Designing an antibody Fv against a bacterial GNAT-family acetyltransferase

The target was a bacterial acetyltransferase of the GNAT family, possibly one domain of a larger protein. Its site joined an acid-rich stretch from Trp38 to Glu52 with a helix and loop from Pro146 to Leu160, where several alanines offered a low, nonpolar surface beside Arg158. All structures and outcomes here were computed predictions, which real binding may not follow.

Target sequence: MSSDSAIRLRPGRASDIDAVREIERVSADRFRGTPDAWIADDEPTAPQLLAERAAQGALIVACEADDAPVASIIFRPVEDGLYIEQVDVLPSHAGRRIGAALIDAVADAARARGASALTLSTFRDVPWNAPWYARLGFEVLDVLTPGLAAIRAAHEARGLDESRRVFMRRPVL

Starting Fv: VH: QVQLVQSGAEVKKPGASVKVSCKASGYKFTSSNIVWVRQAPGQGLEWMGDLHQPRDKTFYSENFKGRVTMTRDTSTSTVYMELSSLRSEDTAVYYCARARIQDGSLNHWGQGTLVTVSS VL: DIQMTQSPSSLSASVGDRVTITCQASQDIFDYLSWYQQKPGKAPKLLIYYAKLLEDGVPSRFSGSGSGQDYTLTISSLQPEDFATYYCLQIQSLPKTFGQGTKLEIK

Co-folded model of the target and the binder:
Amino acid sequence: MSSDSAIRLRPGRASDIDAVREIERVSADRFRGTPDAWIADDEPTAPQLLAERAAQGALIVACEADDAPVASIIFRPVEDGLYIEQVDVLPSHAGRRIGAALIDAVADAARARGASALTLSTFRDVPWNAPWYARLGFEVLDVLTPGLAAIRAAHEARGLDESRRVFMRRPVL
Amino acid sequence: QVQLVQSGAEVKKPGASVKVSCKASGYKFTSSNIVWVRQAPGQGLEWMGDLHQPRDKTFYSENFKGRVTMTRDTSTSTVYMELSSLRSEDTAVYYCARARIQDGSLNHWGQGTLVTVSS
Amino acid sequence: DIQMTQSPSSLSASVGDRVTITCQASQDIFDYLSWYQQKPGKAPKLLIYYAKLLEDGVPSRFSGSGSGQDYTLTISSLQPEDFATYYCLQIQSLPKTFGQGTKLEIK
Repeated sequence: MSSDSAIRLRPGRASDIDAVREIERVSADRFRGTPDAWIADDEPTAPQLLAERAAQGALIVACEADDAPVASIIFRPVEDGLYIEQVDVLPSHAGRRIGAALIDAVADAARARGASALTLSTFRDVPWNAPWYARLGFEVLDVLTPGLAAIRAAHEARGLDESRRVFMRRPVL
Repeated sequence: QVQLVQSGAEVKKPGASVKVSCKASGYKFTSSNIVWVRQAPGQGLEWMGDLHQPRDKTFYSENFKGRVTMTRDTSTSTVYMELSSLRSEDTAVYYCARARIQDGSLNHWGQGTLVTVSS
Repeated sequence: DIQMTQSPSSLSASVGDRVTITCQASQDIFDYLSWYQQKPGKAPKLLIYYAKLLEDGVPSRFSGSGSGQDYTLTISSLQPEDFATYYCLQIQSLPKTFGQGTKLEIK
């Protein structure tokens, strides 16, 4: 019927790493023509980091019927939550709620692991960033925990403009 | 291949300035940071400062405040480190390094530039 | 500013030995630590990033461990080419700070 019926989520594995890095690279093209156009030329997540996330059960991919990855998400524990480090969907598969499904899969992992929330950081005013996460039930944090504050400091040390970014949290029910 | 090629050795008198160049190739020049590190003879590594290329911002070690300036020329993919009011203790090898934005690690280094300050 | 205290300052060991080198940060650096190897007359080379991740092309006898303020580089079976000076670098925040170095010498 529609190509939507062919998408399913599974644990990511080492053989997916090249595809995941390509998804990240292609997805970043959305930033061209914005004040953050440099993101489009940034390197994808390091292969060794993706391998570690896969080994920890912290890489999830969305795949077509032929098992080709079209979207991915990685996360790690930060305090009592799971911090979403990266979520990307190929532009060819945008608008099909695949990103939302990946985030819900992380919520399932959080319940299984006893984590109380999902957290992330993102651009405040980019439509596919904070506004999109808000529609998925995330709320902006006014006060950061020590773990999230450390992430903010590391972002600043690496050149991200944290004045244009927010941290957000969604409880896991 | 990512390469950082630095300018050649310099001999300077106290009170002069030196400008070391670092030409980058093999990657999108403005999508990574450049870090300057020096090493005096027989000593450890000392962070001098960062040039954060996406936002064209510089951050300097307090040990060099007022004496170090880092600039870039995007048309030649070259960064520069200028150290003014040279003293004998500024005799060192000066390195540029590419910093991955993902993790901040210094994954590619220039070959180093020896600057000797002698009267 | 975050100070990095590296131990020992120097160390003698034999080929085949297991070697450990430690770095202690003055505050939590949340695994934002990298390890470098430097041979005489050469630029430093990245070994380990994010405390534990092995840089591509680095032999698996090198490993990183630790968390919080305390981090360790381990060489599981020392080889002749491993005699060098080793540095940690914290990159949690500016100013970035190196440990003072550990010179590993042949016994």

Each step mutated the template, the best design so far, and was compared with it. Numbering is sequential along each chain rather than by an antibody scheme. Antibody residues are labelled heavy-chain or light-chain, and all others belong to the target.

The first step, heavy-chain K28T and R55L, ranked far worse. Heavy-chain Lys28 had formed a salt bridge with Asp41, and heavy-chain Arg55 one with Asp36, although each also lay near a target arginine. The variant could not be placed reliably on the target. Losing positive charge opposite this acidic surface was a plausible cause.

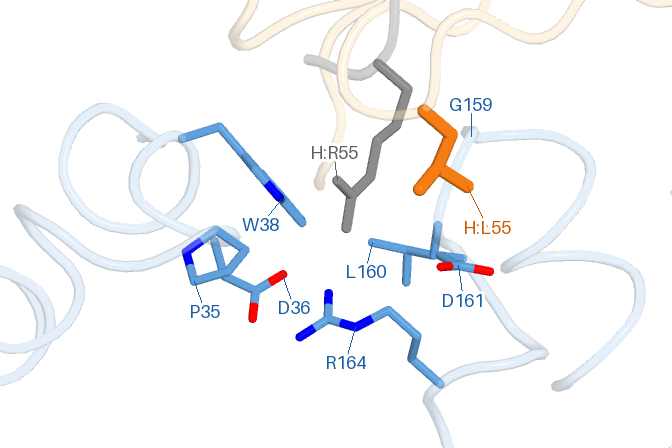
Heavy-chain R55L near Asp36, Asp161 and Arg164, with the old side chain gray, the new one orange and target residues blue. In every panel, a dashed line is a polar contact in that particular model; some don't hold up in repeat predictions, and the text doesn't count them.

Heavy-chain R98F and I101M were together predicted to be neutral, leaving the template in place. Neither side chain at heavy-chain position 98 made a lasting target contact. In CDR-H3, methionine reproduced the isoleucine's packing against Trp38 and Asp42 and its backbone hydrogen bond to Arg158, suggesting some freedom in nonpolar shape there.

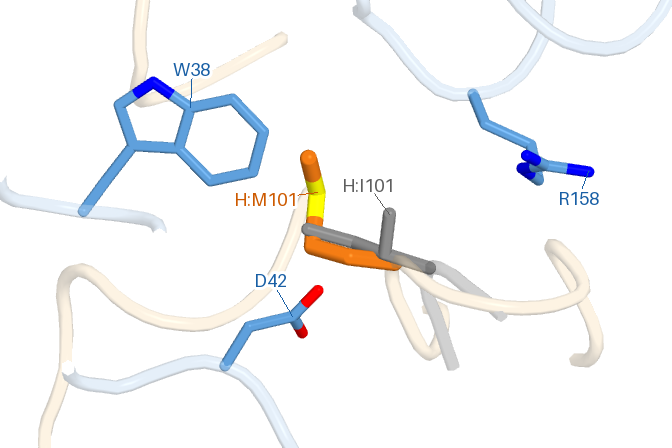
Heavy-chain I101M with Trp38, Asp42 and Arg158.

Predicted binding was reduced by heavy-chain I101L with G104Q, and the binding mode became uncertain. Leucine kept the nonpolar character of the isoleucine beside Trp38. Glutamine added a side chain where glycine had only grazed Arg158, and may have crowded or stiffened the loop.

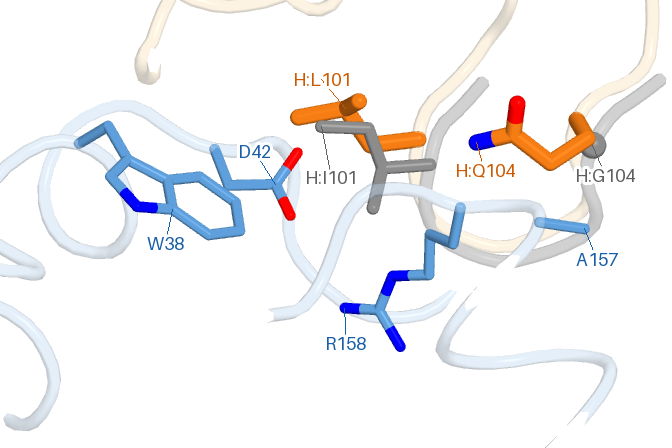
Heavy-chain I101L and G104Q near Trp38, Asp42, Ala157 and Arg158.

With heavy-chain S31V and light-chain Y32E, the design ranked far better and became the template. The CDR-H1 serine had packed against Asp41, while valine also reached the Trp38 ring. In CDR-L1, glutamate kept the tyrosine's contact with Ala154 and added a salt bridge to Arg158. Both changes suited their neighbours chemically, so either could have driven the gain.

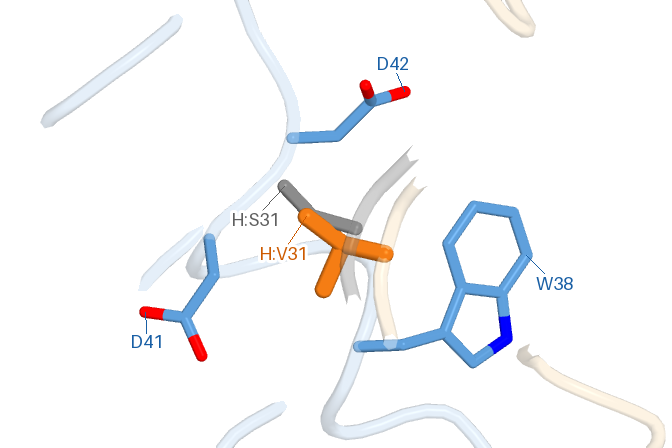
Heavy-chain S31V with Trp38, Asp41 and Asp42.

The next step, light-chain Y50G and Q92Y, was far inferior by the score and gave no dependable pose. Glycine removed the CDR-L2 ring that had rested on Leu49. In CDR-L3, tyrosine replaced a glutamine hydrogen-bonded to the Ala150 backbone. Lost packing, excess bulk against the helix, or both may have been responsible.

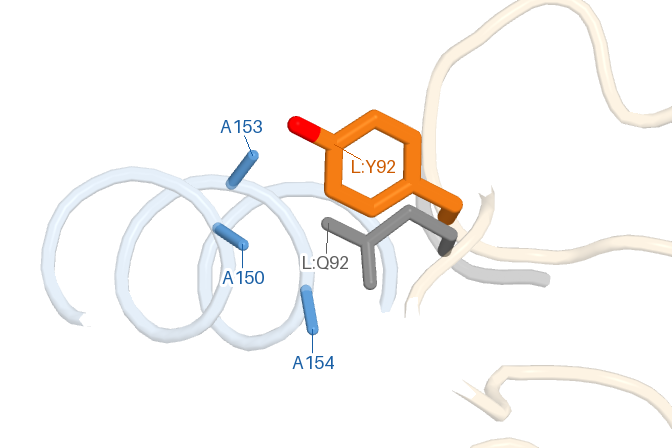
Light-chain Q92Y with Ala150, Ala153 and Ala154.

Light-chain L53E plus I91L was predicted to be strongly deleterious, again without a reliable pose. Light-chain Leu53 had packed against Gln48 and Leu49, whereas light-chain Ile91 had only brushed Ala157. The glutamate seemed the likelier problem, since it would bring negative charge to a nonpolar contact near Glu52.

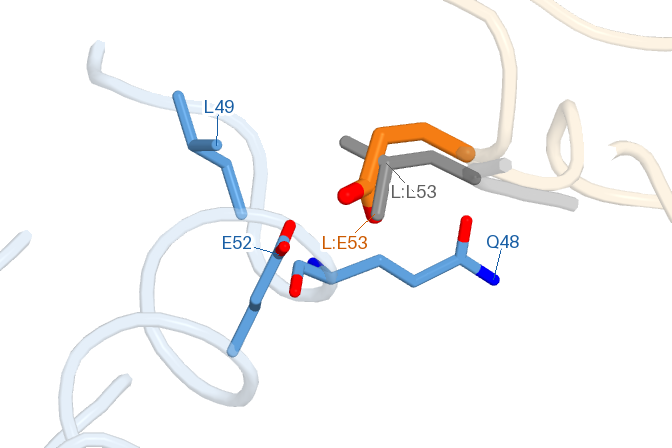
Light-chain L53E with Gln48, Leu49 and Glu52.

Light-chain F30Y and Q92L improved predicted binding and were carried forward. Tyrosine kept the phenylalanine's contact with Ala150 and extended to Gly147. Leucine exchanged the glutamine's hydrogen bond to the Ala150 backbone for packing on that residue, while the main-chain hydrogen bond with Ala154 persisted. Heavy-chain Gln102 also gained a hydrogen bond to the Ala46 backbone. The alanine-rich helix face appeared to favor nonpolar cover.

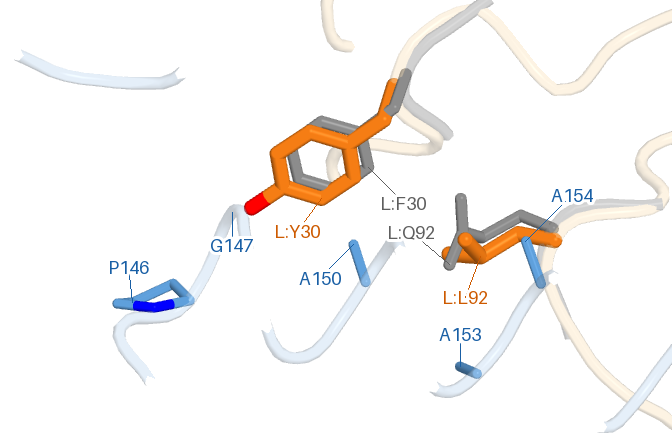
Light-chain Q92L and F30Y near Gly147, Ala150, Ala153 and Ala154.

The variant carrying heavy-chain N33Y and D50G ranked worse. Tyrosine packed on Arg158 but gave up the asparagine's hydrogen bond to its backbone, and glycine lost the aspartate's faint contact with Ala157. Heavy-chain His52 shifted its hydrogen bond from Ala157 to Gly159, and a salt bridge that had by then formed between heavy-chain Arg98 and Glu43 disappeared. The pair may have seated the heavy chain less well.

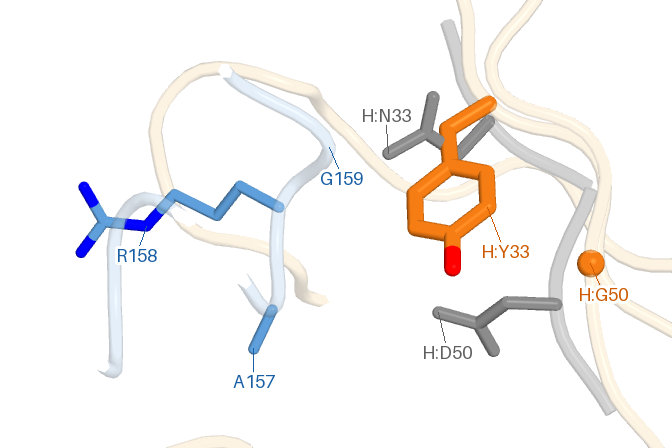
Heavy-chain N33Y and D50G with Ala157, Arg158 and Gly159.

Heavy-chain H52F and Q102K, combined with light-chain S93T, were predicted to bind more tightly and gave a new template. In CDR-H2, phenylalanine gave up the histidine's contacts with Ala157, including a hydrogen bond, but lay across Arg158, Gly159 and Leu160. The CDR-H3 glutamine had hydrogen-bonded to the backbone of Glu43, Pro44 and Ala46. Lysine kept the Glu43 bond, packed along Pro44 and Thr45, and formed salt bridges with Glu24 and Asp42. The threonine stayed marginal, so the gain probably came from the heavy chain's better charge match and broader packing.

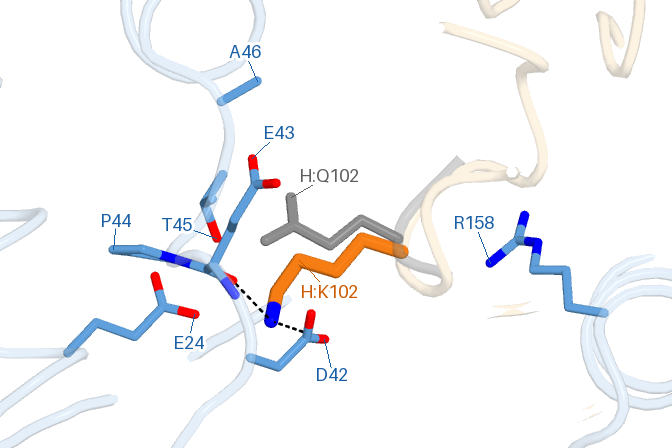
Heavy-chain Q102K with Glu24, Asp42 to Ala46, and Arg158.

After heavy-chain V31M and D103N with light-chain Y30D, predicted binding was greatly reduced. Methionine kept the valine's contact with Trp38 but lost Asp41 and Asp42. Asparagine, like the aspartate before it, hardly met Arg158. The new light-chain aspartate left the tyrosine's place on Ala150 for a salt bridge with Arg76, which apparently could not offset the combined losses.

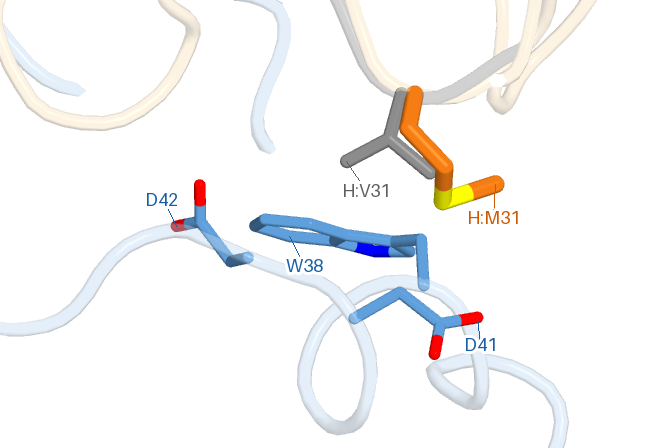
Heavy-chain V31M with Trp38, Asp41 and Asp42.

Heavy-chain V31N and K102W with light-chain E55H proved inferior by the score. Asparagine hydrogen-bonded to the Asp41 backbone but lost the valine's packing on Trp38 and Asp42. Tryptophan packed on Trp38 and Leu160 and hydrogen-bonded to Asp42, at the cost of the lysine's salt bridges. Light-chain position 55 remained at the fringe of Gln48. The new contacts seemed a poor exchange for charge pairing and the valine's fit.

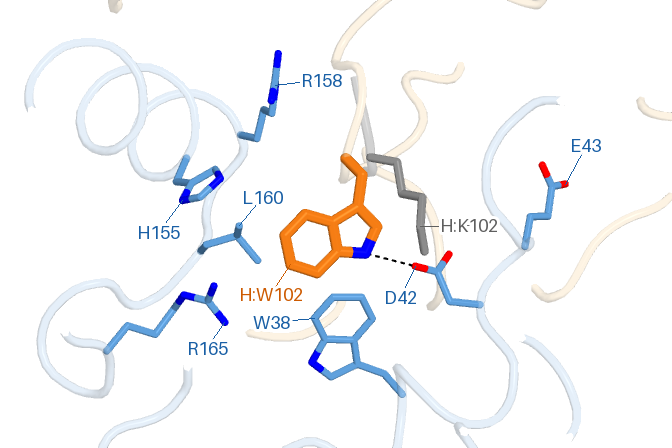
Heavy-chain K102W near Trp38, Asp42, Glu43, Arg158 and Leu160.

The step pairing heavy-chain F52L with light-chain L53M was predicted to bind more weakly. Leucine touched only Gly159, where phenylalanine had also covered Arg158 and Leu160. Methionine kept the light-chain contacts with Leu49 and Glu52 and added Gln48, though light-chain Tyr50 lost a hydrogen bond to Arg76. The reduced cover in CDR-H2 was the more evident explanation.

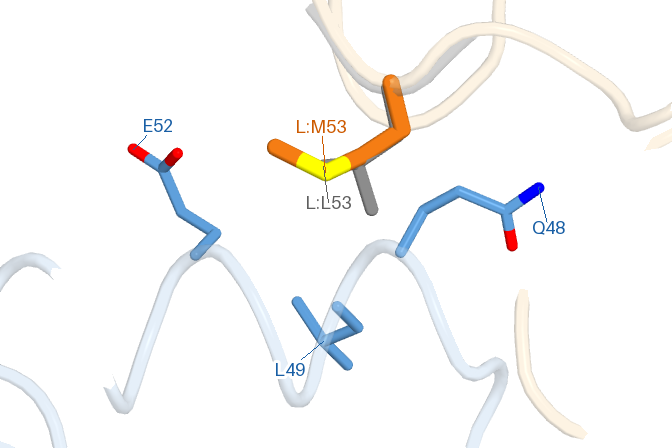
Light-chain L53M with Gln48, Leu49 and Glu52.

Light-chain Y30L and L94W ranked worse. Leucine still packed on Ala150, and tryptophan added Glu156 to the existing Ala157 contact, so the mutated positions did not themselves explain the result. Elsewhere, heavy-chain Val31 lost Trp38 and heavy-chain Phe52 lost Leu160, hinting that the Fv had shifted.

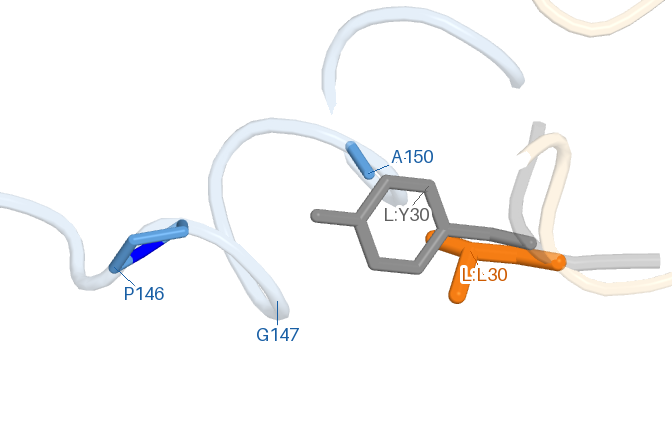
Light-chain Y30L with Pro146, Gly147 and Ala150.

Heavy-chain V31T with D103L was predicted to be deleterious. Threonine resembles valine in shape but carries a hydroxyl, and it kept only Asp41, losing Trp38 and Asp42. The leucine's backbone hydrogen-bonded to Arg158, which the aspartate had scarcely contacted, but heavy-chain Lys102 lost its salt bridge to Asp42. The result was consistent with a preference for nonpolar cover beside Trp38.

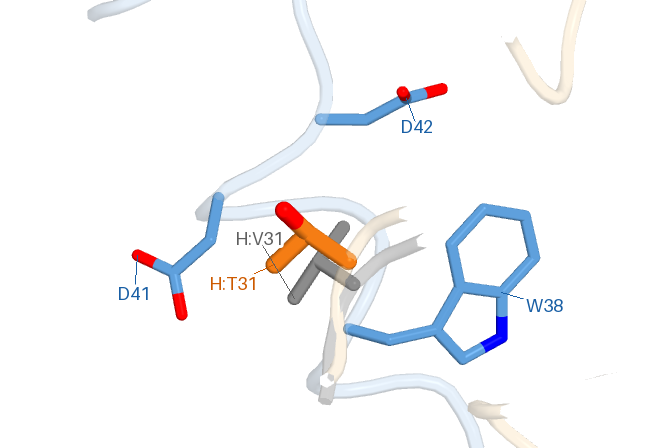
Heavy-chain V31T with Trp38, Asp41 and Asp42.

Heavy-chain N33L and I101L left predicted binding essentially unchanged and were not adopted. The CDR-H1 leucine packed on Arg158, which the asparagine only skimmed in this template. The CDR-H3 leucine kept Trp38 and added Asp42 and a backbone hydrogen bond to Arg158. These gains may have been cancelled by losses that included the salt bridge from light-chain Glu32 to Arg158. Tolerance of I101L here pointed to G104Q as the earlier liability, although the templates differed.

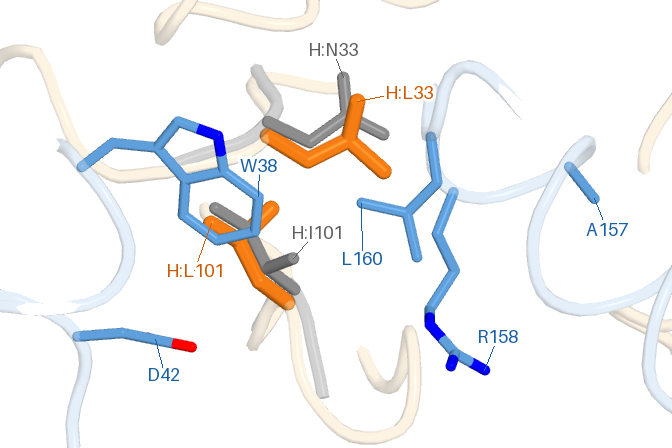
Heavy-chain I101L and N33L near Trp38, Asp42, Arg158 and Leu160.

The light-chain trio Y30K, E32T and L53N ranked far worse, and no convincing complex emerged. The mutations replaced the ring on Ala150 with a charged side chain, removed the acid paired with Arg158, and put a polar amide where leucine had met Leu49. Any of these could have contributed.

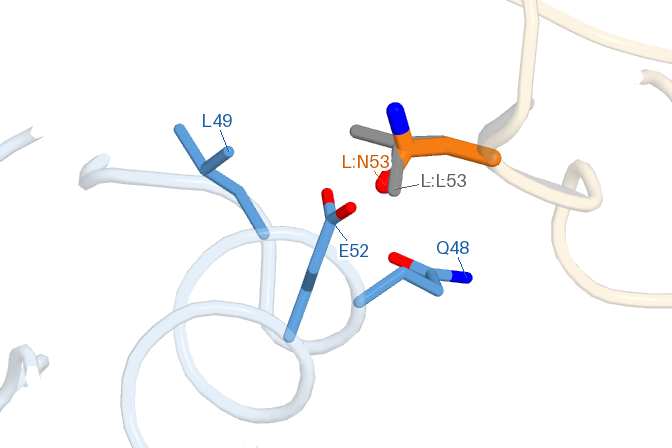
Light-chain L53N, laid onto the template's pose, with Gln48, Leu49 and Glu52.

Heavy-chain N33W and K102I with light-chain Y30T were predicted to bind far more weakly, with the pose unresolved. Isoleucine could not replace the lysine's salt bridges to Glu24 and Asp42, threonine offered Ala150 less surface than tyrosine, and tryptophan may have been too large beside Arg158.

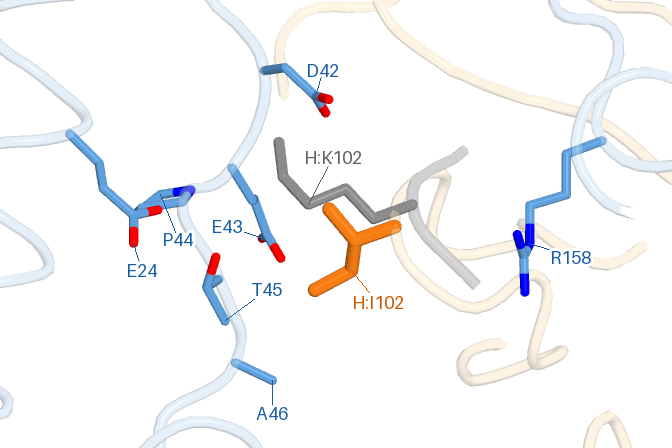
Heavy-chain K102I with Glu24, Asp42 to Ala46, and Arg158.

The best design overall carried heavy-chain S31V, H52F and Q102K and light-chain F30Y, Y32E, Q92L and S93T. It ranked far better than the starting Fv, and its interface was predicted with confidence.

Final Fv: VH: QVQLVQSGAEVKKPGASVKVSCKASGYKFTVSNIVWVRQAPGQGLEWMGDLFQPRDKTFYSENFKGRVTMTRDTSTSTVYMELSSLRSEDTAVYYCARARIKDGSLNHWGQGTLVTVSS VL: DIQMTQSPSSLSASVGDRVTITCQASQDIYDELSWYQQKPGKAPKLLIYYAKLLEDGVPSRFSGSGSGQDYTLTISSLQPEDFATYYCLQILTLPKTFGQGTKLEIK

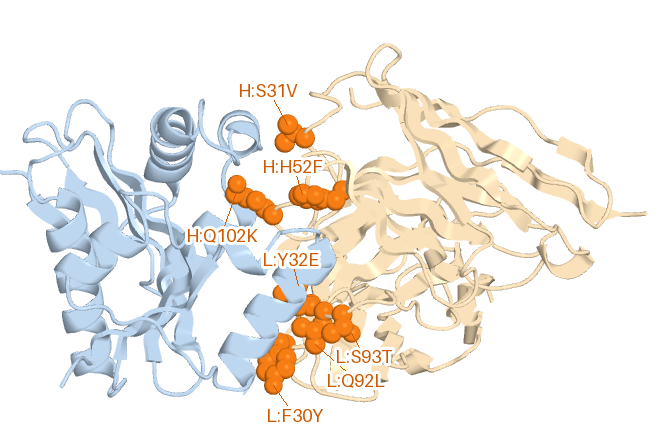
The final complex, with the target pale blue, the Fv pale orange and side chains that differ from the start as orange spheres.

Because mutations always came in groups, each positional preference remained an inference. On the acidic side of the site, the predictions favored positive charge: heavy-chain Lys102 against Glu24 and Asp42, supported by heavy-chain Lys28 at Asp41, heavy-chain Arg98 at Glu43 and light-chain Lys52 at Glu52. Arg158 was suited by an acid, light-chain Glu32.

Between these charges, the predictions favored fitted nonpolar side chains. Trp38 was covered by a compact valine at heavy-chain 31 and by isoleucine at heavy-chain 101, where leucine and methionine appeared tolerable. The loop from Arg158 to Leu160 suited phenylalanine at heavy-chain 52. Ala150 suited an aromatic ring at light-chain 30 and leucine at light-chain 92, while light-chain Leu53 covered Leu49 and light-chain Leu94 covered Ala157.

The predictions disfavored designs that removed the lysines facing the acidic stretch, put polar or longer side chains at heavy-chain 31, or put charged or small polar residues at light-chain 30 or 53. Large aromatics at heavy-chain 33 and light-chain 92 or 94 also appeared only in designs that ranked worse, as did the loss of light-chain Tyr50 or heavy-chain Gly104.